Interviewer: The target is a DinB family protein from Deinococcus: MIQPEKPSGTLNLVWRTNAEVNDRLLAHLTPEMLPAVTPGGGFLVAQHLAHMAEVTKCWTSLLDQDAVRDVPDLYETQAQEFVAETDLSRTWEVLGRTRNATWQALQEARGVGNLPHAPTAQFLTHLLVHDAHHRGQILLALKVSGHPLPADEALWAPWRDAR

The starting binder is: MSRRERLVEEIERRSKRLEALLKEAEKSKNSEQVEYLIEIFKEIFRALFKKSKGKHHKGKHKINIEDLSEDDLELILRFLKMFIIQAKNQW

In silico complex, binder last:
Amino acid sequence: MIQPEKPSGTLNLVWRTNAEVNDRLLAHLTPEMLPAVTPGGGFLVAQHLAHMAEVTKCWTSLLDQDAVRDVPDLYETQAQEFVAETDLSRTWEVLGRTRNATWQALQEARGVGNLPHAPTAQFLTHLLVHDAHHRGQILLALKVSGHPLPADEALWAPWRDAR
Amino acid sequence: MSRRERLVEEIERRSKRLEALLKEAEKSKNSEQVEYLIEIFKEIFRALFKKSKGKHHKGKHKINIEDLSEDDLELILRFLKMFIIQAKNQW
């Protein structure tokens, strides 16, 4: 019987580094950038951010529903449509709370062996890749909309410098 | 209307919307993505229902929604909302 692996110090560093990259992107964003859209019928920047948080909350809720219960959603919960939060300060706060809830849930995790993306390293890797996918689409939305991009080094240096 | 009744109604509405979106994706030859979403739903439901006393067999057995707790209903609803978004945008 394979037991879920408790998160290691290396996995903590990886998770915190991903959070640092998200924080650097958020620090670059302005309210005027939030309605920029990824080409091809894609999301608005605001929708990408809300979706990153929601996917993380959904998978975390399978580990520990209480860990995310009090973390607000970044989109309308009663609507059939995807209407995202437009306040960057609230978005930043919720993304941070979601990130912390995931790590806490992993510290307490039990019984994840029957869920997709077990073991623990695979669980986190899926969420990191999902975040990176949407960060890339945010950057594309900014580029085609004529908004300034962050320096490429700003979003990649945290991975190189991680300790 | 009770909280449970609201959750069940939202689950039913969103399930119908997801079904419609998956059928539209199938017409556009995104059948591999549709199949992937269905498999993820099955795995999530299987994990959720090991808490309930319901039995699951391949094929035709349905989960009895009346056997689910409000916490289970909230979880199902959250994933339905996420998958509707994914089905519209092909992940």

Designer: Every structure and binding outcome here is a computed prediction, not a measurement.

Interviewer: Binder F79 rests against target C58, W59 and L62, and binder N89 against target F43, while binder E10 has no stable contact. What's the predicted effect of E10N, F79Y and N89W on binding?

Designer: Strongly negative. No reliable bound arrangement emerges. A hydroxyl on a greasy patch or a bulky tryptophan could be responsible, but the mutations can't be separated.

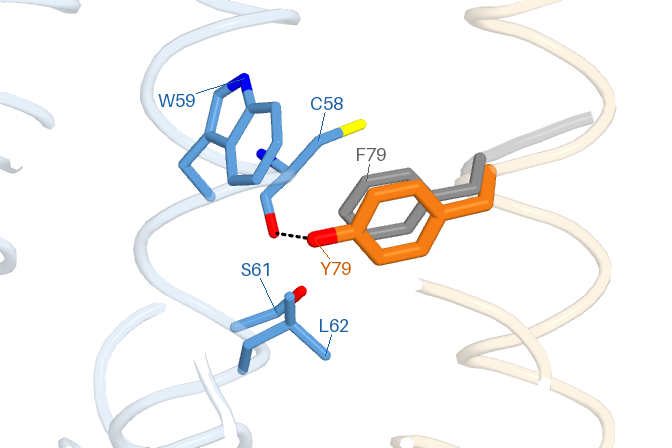
Binder F79Y, with the old side chain gray, the new one orange, and target C58, W59 and L62 blue. Dashes in these pictures mark polar contacts in a single prediction; the discussion ignores those that don't recur across predictions.

Interviewer: Binder K81 grazes target D73, Y75 and T77, and binder I85 lies against target F43 and F82. Is weaker binding predicted with K81P and I85V?

Designer: Yes, much weaker binding is predicted, with no dependable placement. Proline probably disrupts the binder's third helix, which supplies most of the interface.

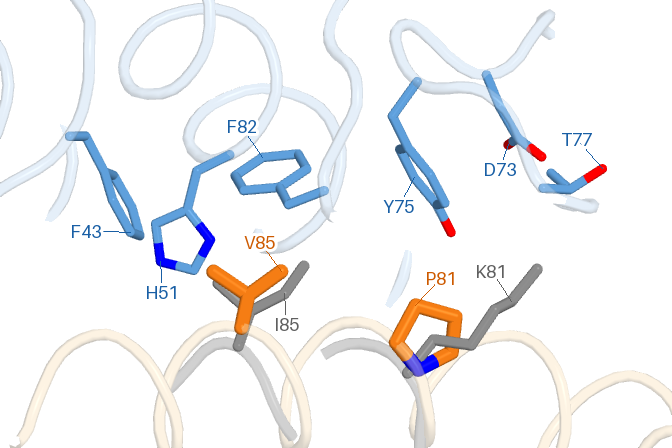
Binder K81P and I85V near target F43, Y75 and F82.

Interviewer: Binder L75 meets target S61 and L62, and binder M82 meets target V55 and C58. Do L75N and M82Q raise, lower or preserve predicted binding?

Designer: They lower it. The asparagine hydrogen-bonds to target S61, and the glutamine to target H51 while still touching C58. These bonds apparently don't repay the lost hydrophobic packing.

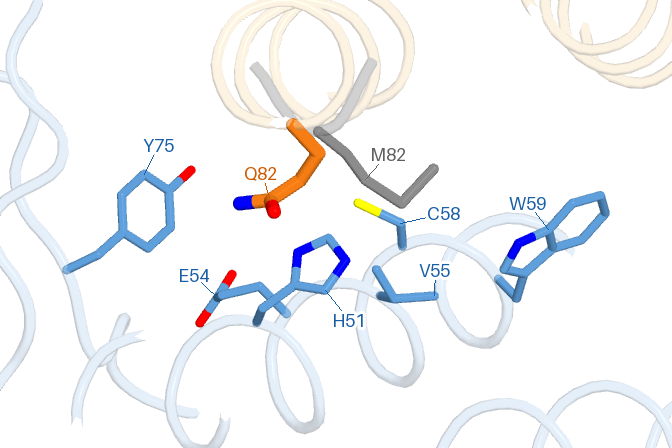
Binder M82Q beside target H51, V55 and C58.

Interviewer: Binder R13 skims target Q78, and binder I44 leans on target L62. Hypothetically, would R13E and I44L make predicted binding worse or better?

Designer: Neither, by prediction. The glutamate has no lasting contact and the leucine only brushes target L62, but binder E43 now meets target W59, perhaps compensating.

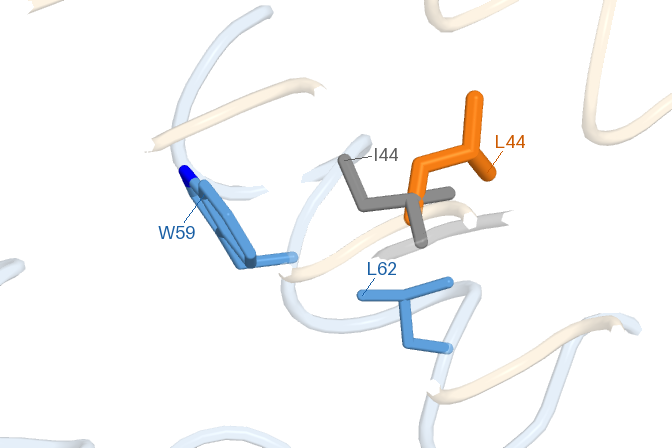
Binder I44L near target W59 and L62.

Interviewer: Binder D71 has a backbone hydrogen bond to target Q65 and a salt bridge with target R69. Is D71W, with F79R at the hydrophobic patch, expected to leave the target more firmly bound?

Designer: No, far less firmly in the prediction, with no convincing pose. Losing a salt bridge and pushing charge into that patch could both hurt.

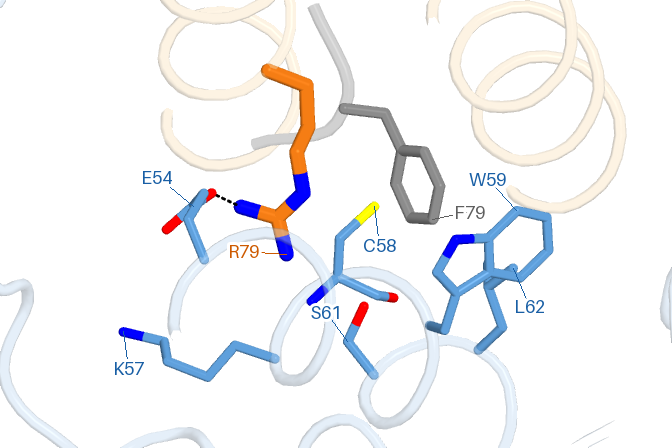
Binder F79R by target C58, W59 and L62.

Interviewer: Binder R14 hydrogen-bonds to the backbone of target T77, while binder K81 only grazes that loop. What's the predicted effect of R14F and K81F?

Designer: Negative. Binder F81 gains packing against target E54, Y75 and F82, but binder F14 holds nothing, and binder Q86 loses its packing on target H51. The losses seem to outweigh the gains.

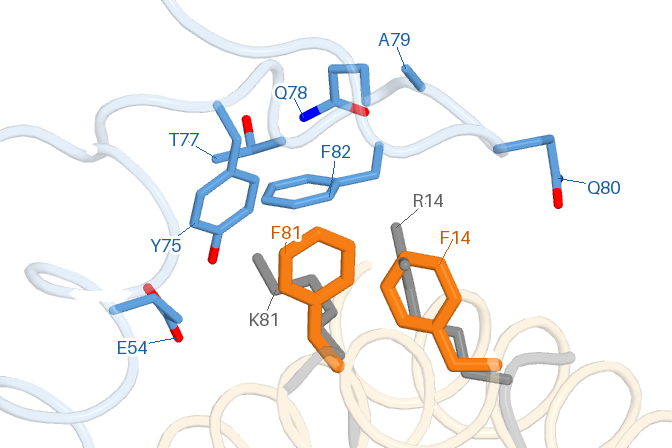
Binder R14F and K81F with target E54, Y75, T77 and F82.

Interviewer: Binder K50 brushes target N114, and binder F79 covers target C58, W59 and L62. Is weaker binding expected from K50P and F79M?

Designer: Yes, far weaker binding is expected, and the placement is uncertain. Proline may distort the second helix, and methionine lacks the flat aromatic face. Either could explain it.

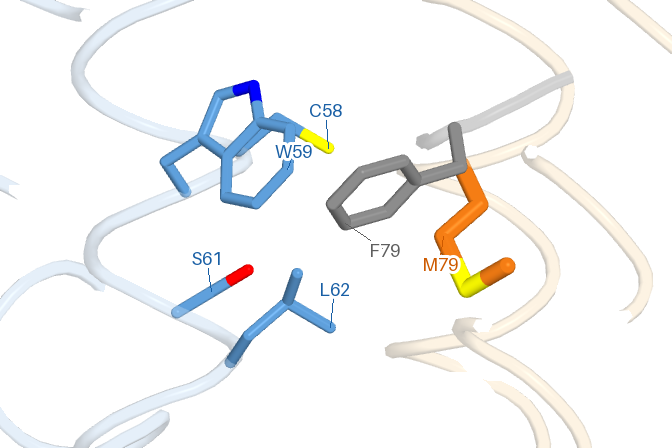
Binder F79M beside target C58, W59 and L62.

Interviewer: Binder I85 touches target F43 and F82, and binder N89 shares that F43. Do I85H and N89E raise, lower or preserve predicted binding?

Designer: They raise it, making this the best design so far. Binder H85 hydrogen-bonds to target E54 and nestles against target Y75 and F82, while binder E89 stays on target F43. Histidine plausibly suits a site mixing aromatic rings with an acid. The gain comes although binder R78 loses its salt bridges to target E54 and D73.

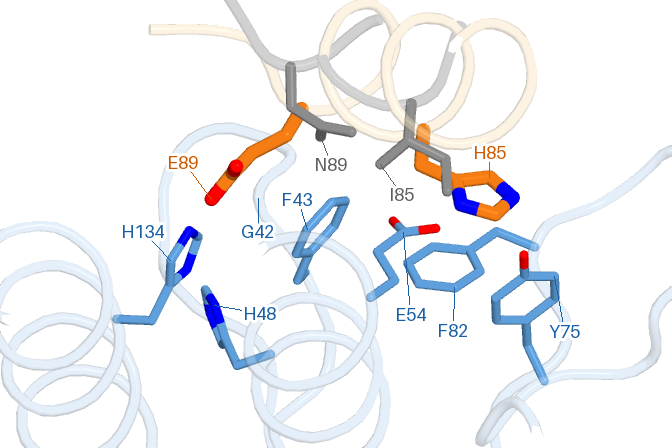
Binder I85H and N89E among target F43, E54, Y75 and F82.

Interviewer: Binder K50 now has no stable contact, and binder K81 skims target E54, Y75 and T77. Are K50E and K81V, with H85I replacing that hydrogen-bonded histidine, expected to give a firmer hold?

Designer: No, a looser one is predicted. The valine meets target Y75 and the isoleucine target F43, H51 and F82, but the bond to target E54 disappears. That suggests the histidine matters, without isolating it.

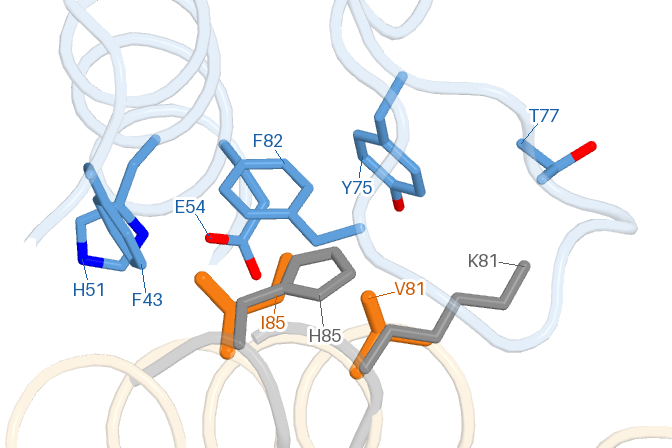
Binder H85I and K81V near target F43, E54, Y75 and F82.

Interviewer: Binder R14 bonds to target T77's backbone, and binder K51 lightly touches target S61 and Q65. Would R14Y and K51V make predicted binding worse or better?

Designer: Neither, as modelled. The tyrosine grazes target T77 and A79, and the valine target N114. The backbone bond seems dispensable here, perhaps offset by binder L75 reaching target Q65.

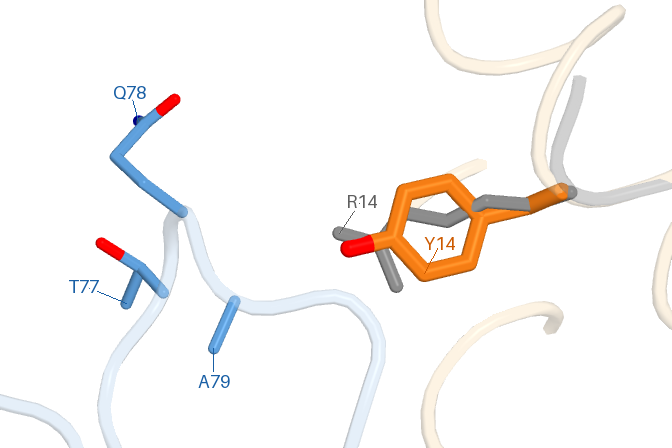
Binder R14Y beside target T77, Q78 and A79.

Interviewer: Binder R17 forms a salt bridge with target E81, and binder Q86 brushes target H51. Binder R78 lies along target C58 and the like-charged K57, hydrogen-bonding to target S61. Do R17Q, R78H and Q86N tighten the modelled hold?

Designer: No, predicted binding is far weaker, with no trustworthy pose. The shorter side chains may fail to reach their partners, though none can be singled out.

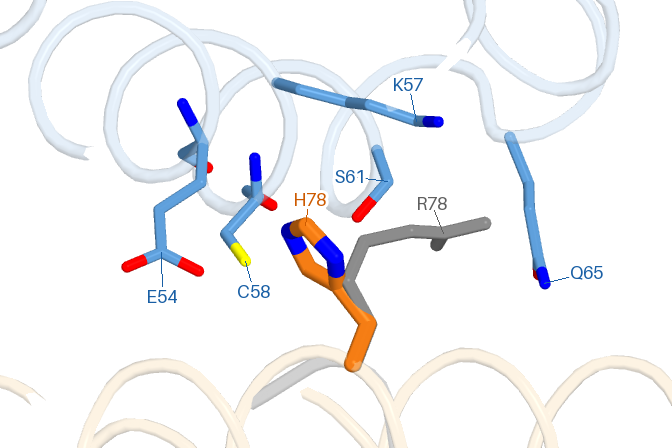
Binder R78H, overlaid on the earlier design's pose, near target K57, C58 and S61.

Interviewer: Binder K81 skims target E54, Y75 and T77, and binder E89 rests on target F43. What's the predicted effect of K81V and E89V?

Designer: Neutral. Binder V81 meets target Y75, and binder V89 meets target G42 and F43. The charge at 89 looks unnecessary, which again points toward the histidine for the earlier gain.

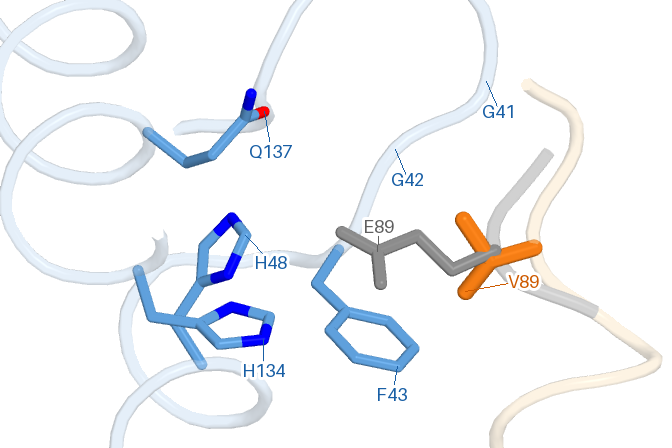
Binder E89V by target G42 and F43.

Interviewer: Binder I40 and A47 have no consistent contacts, while binder K88 forms a salt bridge with target E81. Is weaker binding predicted with I40E, A47I and K88L?

Designer: No, better binding is predicted, and all three mutations carry forward. Binder I47 reaches target P116, binder L88 grazes target G41 and F82, and binder E40 has no steady partner. The new hydrophobic contact may help, as may binder R78's restored salt bridge with target D73.

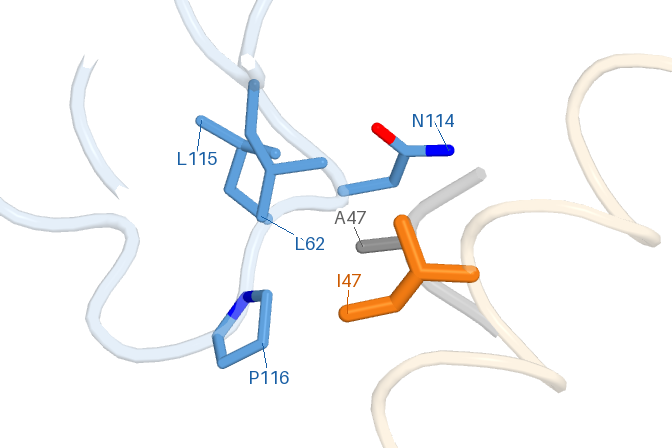
Binder A47I near target L62 and P116.

Interviewer: Binder R17 now just brushes target Q80 and E81, and binder E89 still meets target F43. Do R17T and E89N raise, lower or preserve predicted binding?

Designer: They preserve it. The threonine skims target Q80 and the asparagine stays against target F43, so little seems to be lost.

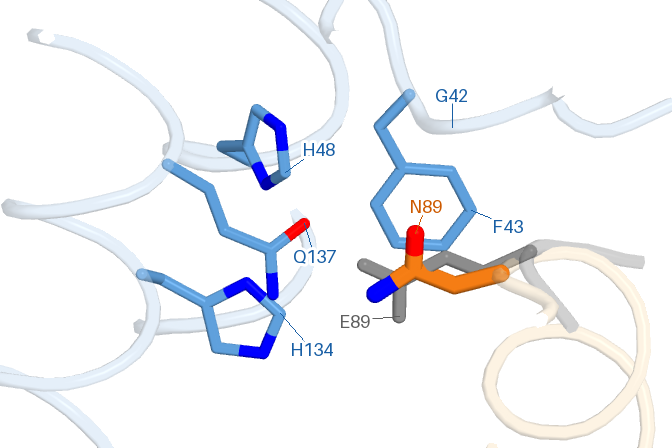
Binder E89N beside target G42 and F43.

Interviewer: Binder R14 bonds to target T77 and A79, binder D71 holds target Q65 and R69, and binder F79 covers the hydrophobic patch. Would R14F, D71L and F79K make modelled binding worse or better?

Designer: Much worse, by prediction, with no reliable placement. Stripping away polar contacts while putting charge on a nonpolar surface is a likely cause.

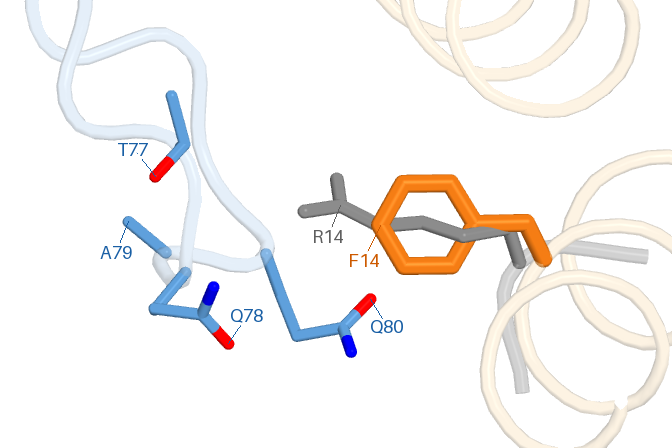
Binder R14F, overlaid on the earlier design's pose, near target T77 and A79.

Interviewer: Binder L48 grazes target L62, and binder K51 has no stable contact. Are L48V and K51R expected to leave the target more firmly bound?

Designer: Yes, more firmly in the prediction, so this becomes the best design so far. Binder V48 has no lasting contact, but binder R51 hydrogen-bonds to target L62's backbone, and binder L75 regains its packing on that residue. Arginine's longer reach may be what helps.

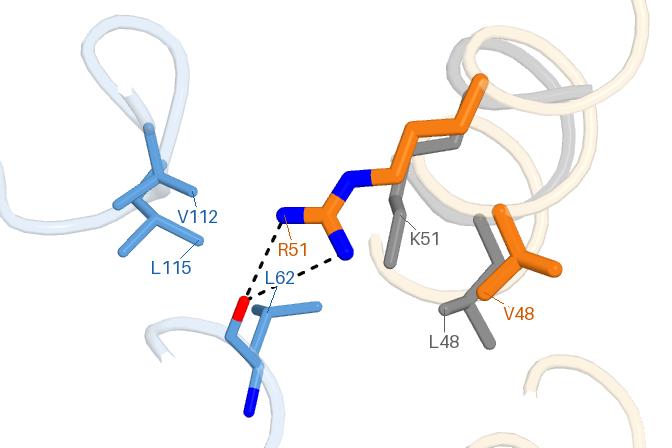
Binder L48V and K51R with target L62, V112 and L115.

Interviewer: Binder R14 bonds to target T77's backbone, and binder F79 sits on target C58, W59 and L62. What's the predicted effect of R14T and F79W?

Designer: Neutral, so neither is kept. The threonine loses that bond, while the tryptophan covers the same patch and hydrogen-bonds to target C58's backbone. A larger ring appears to fit, though gain and loss could be cancelling.

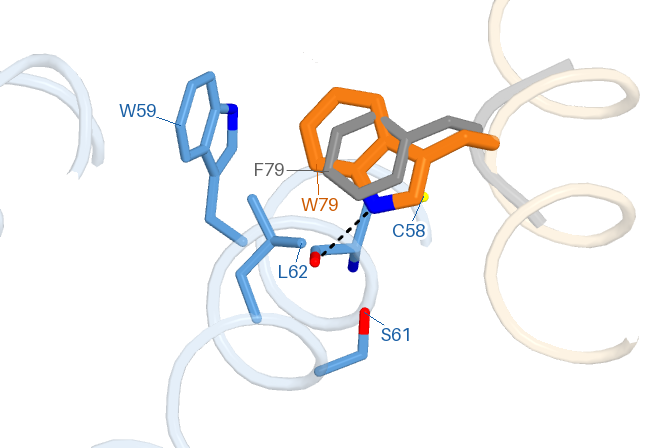
Binder F79W against target C58, W59 and L62.

Interviewer: Which design is best overall?

Designer: The one carrying I40E, A47I, L48V, K51R, I85H, K88L and N89E. It is predicted to bind far better than the start, with a confidently modelled interface: MSRRERLVEEIERRSKRLEALLKEAEKSKNSEQVEYLIEEFKEIFRIVFKRSKGKHHKGKHKINIEDLSEDDLELILRFLKMFIHQALEQW

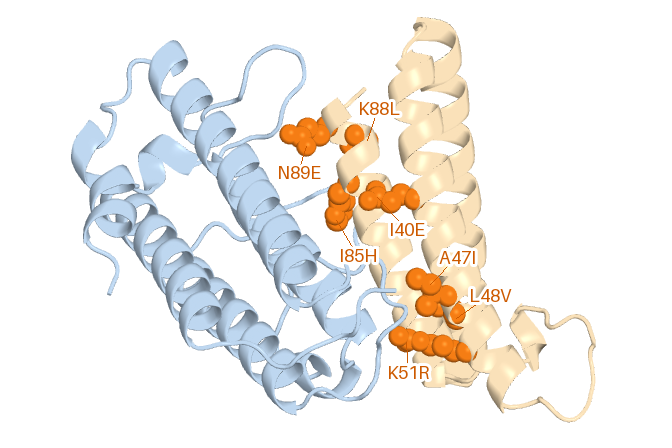
The final complex, with the target pale blue, the binder pale orange and side chains that differ from the start as orange spheres.

Interviewer: What does this target want from a binder?

Designer: The predictions favor a hydrophobic core, with binder L75, F79 and M82 covering target V55, C58, W59 and L62. Phenylalanine or tryptophan suits binder position 79. Binder I44 and I47 widen that core, the latter reaching target P116.

Around it, they favor well-placed polar groups: binder H85 bonding to target E54 beside aromatic rings, binder R51 reaching target L62's backbone, and acidic binder D71 and E74 pairing with target R69. Binder R78 lays its long side chain along target K57 and C58. Binder positions 14 and 17 look more forgiving, and 89 accepts glutamate, valine or asparagine.

They disfavor prolines in the contacting helices, polar or charged replacements in the core, and hydrophobic replacements for binder D71. Every variant combines mutations, so these preferences at single positions remain inferences.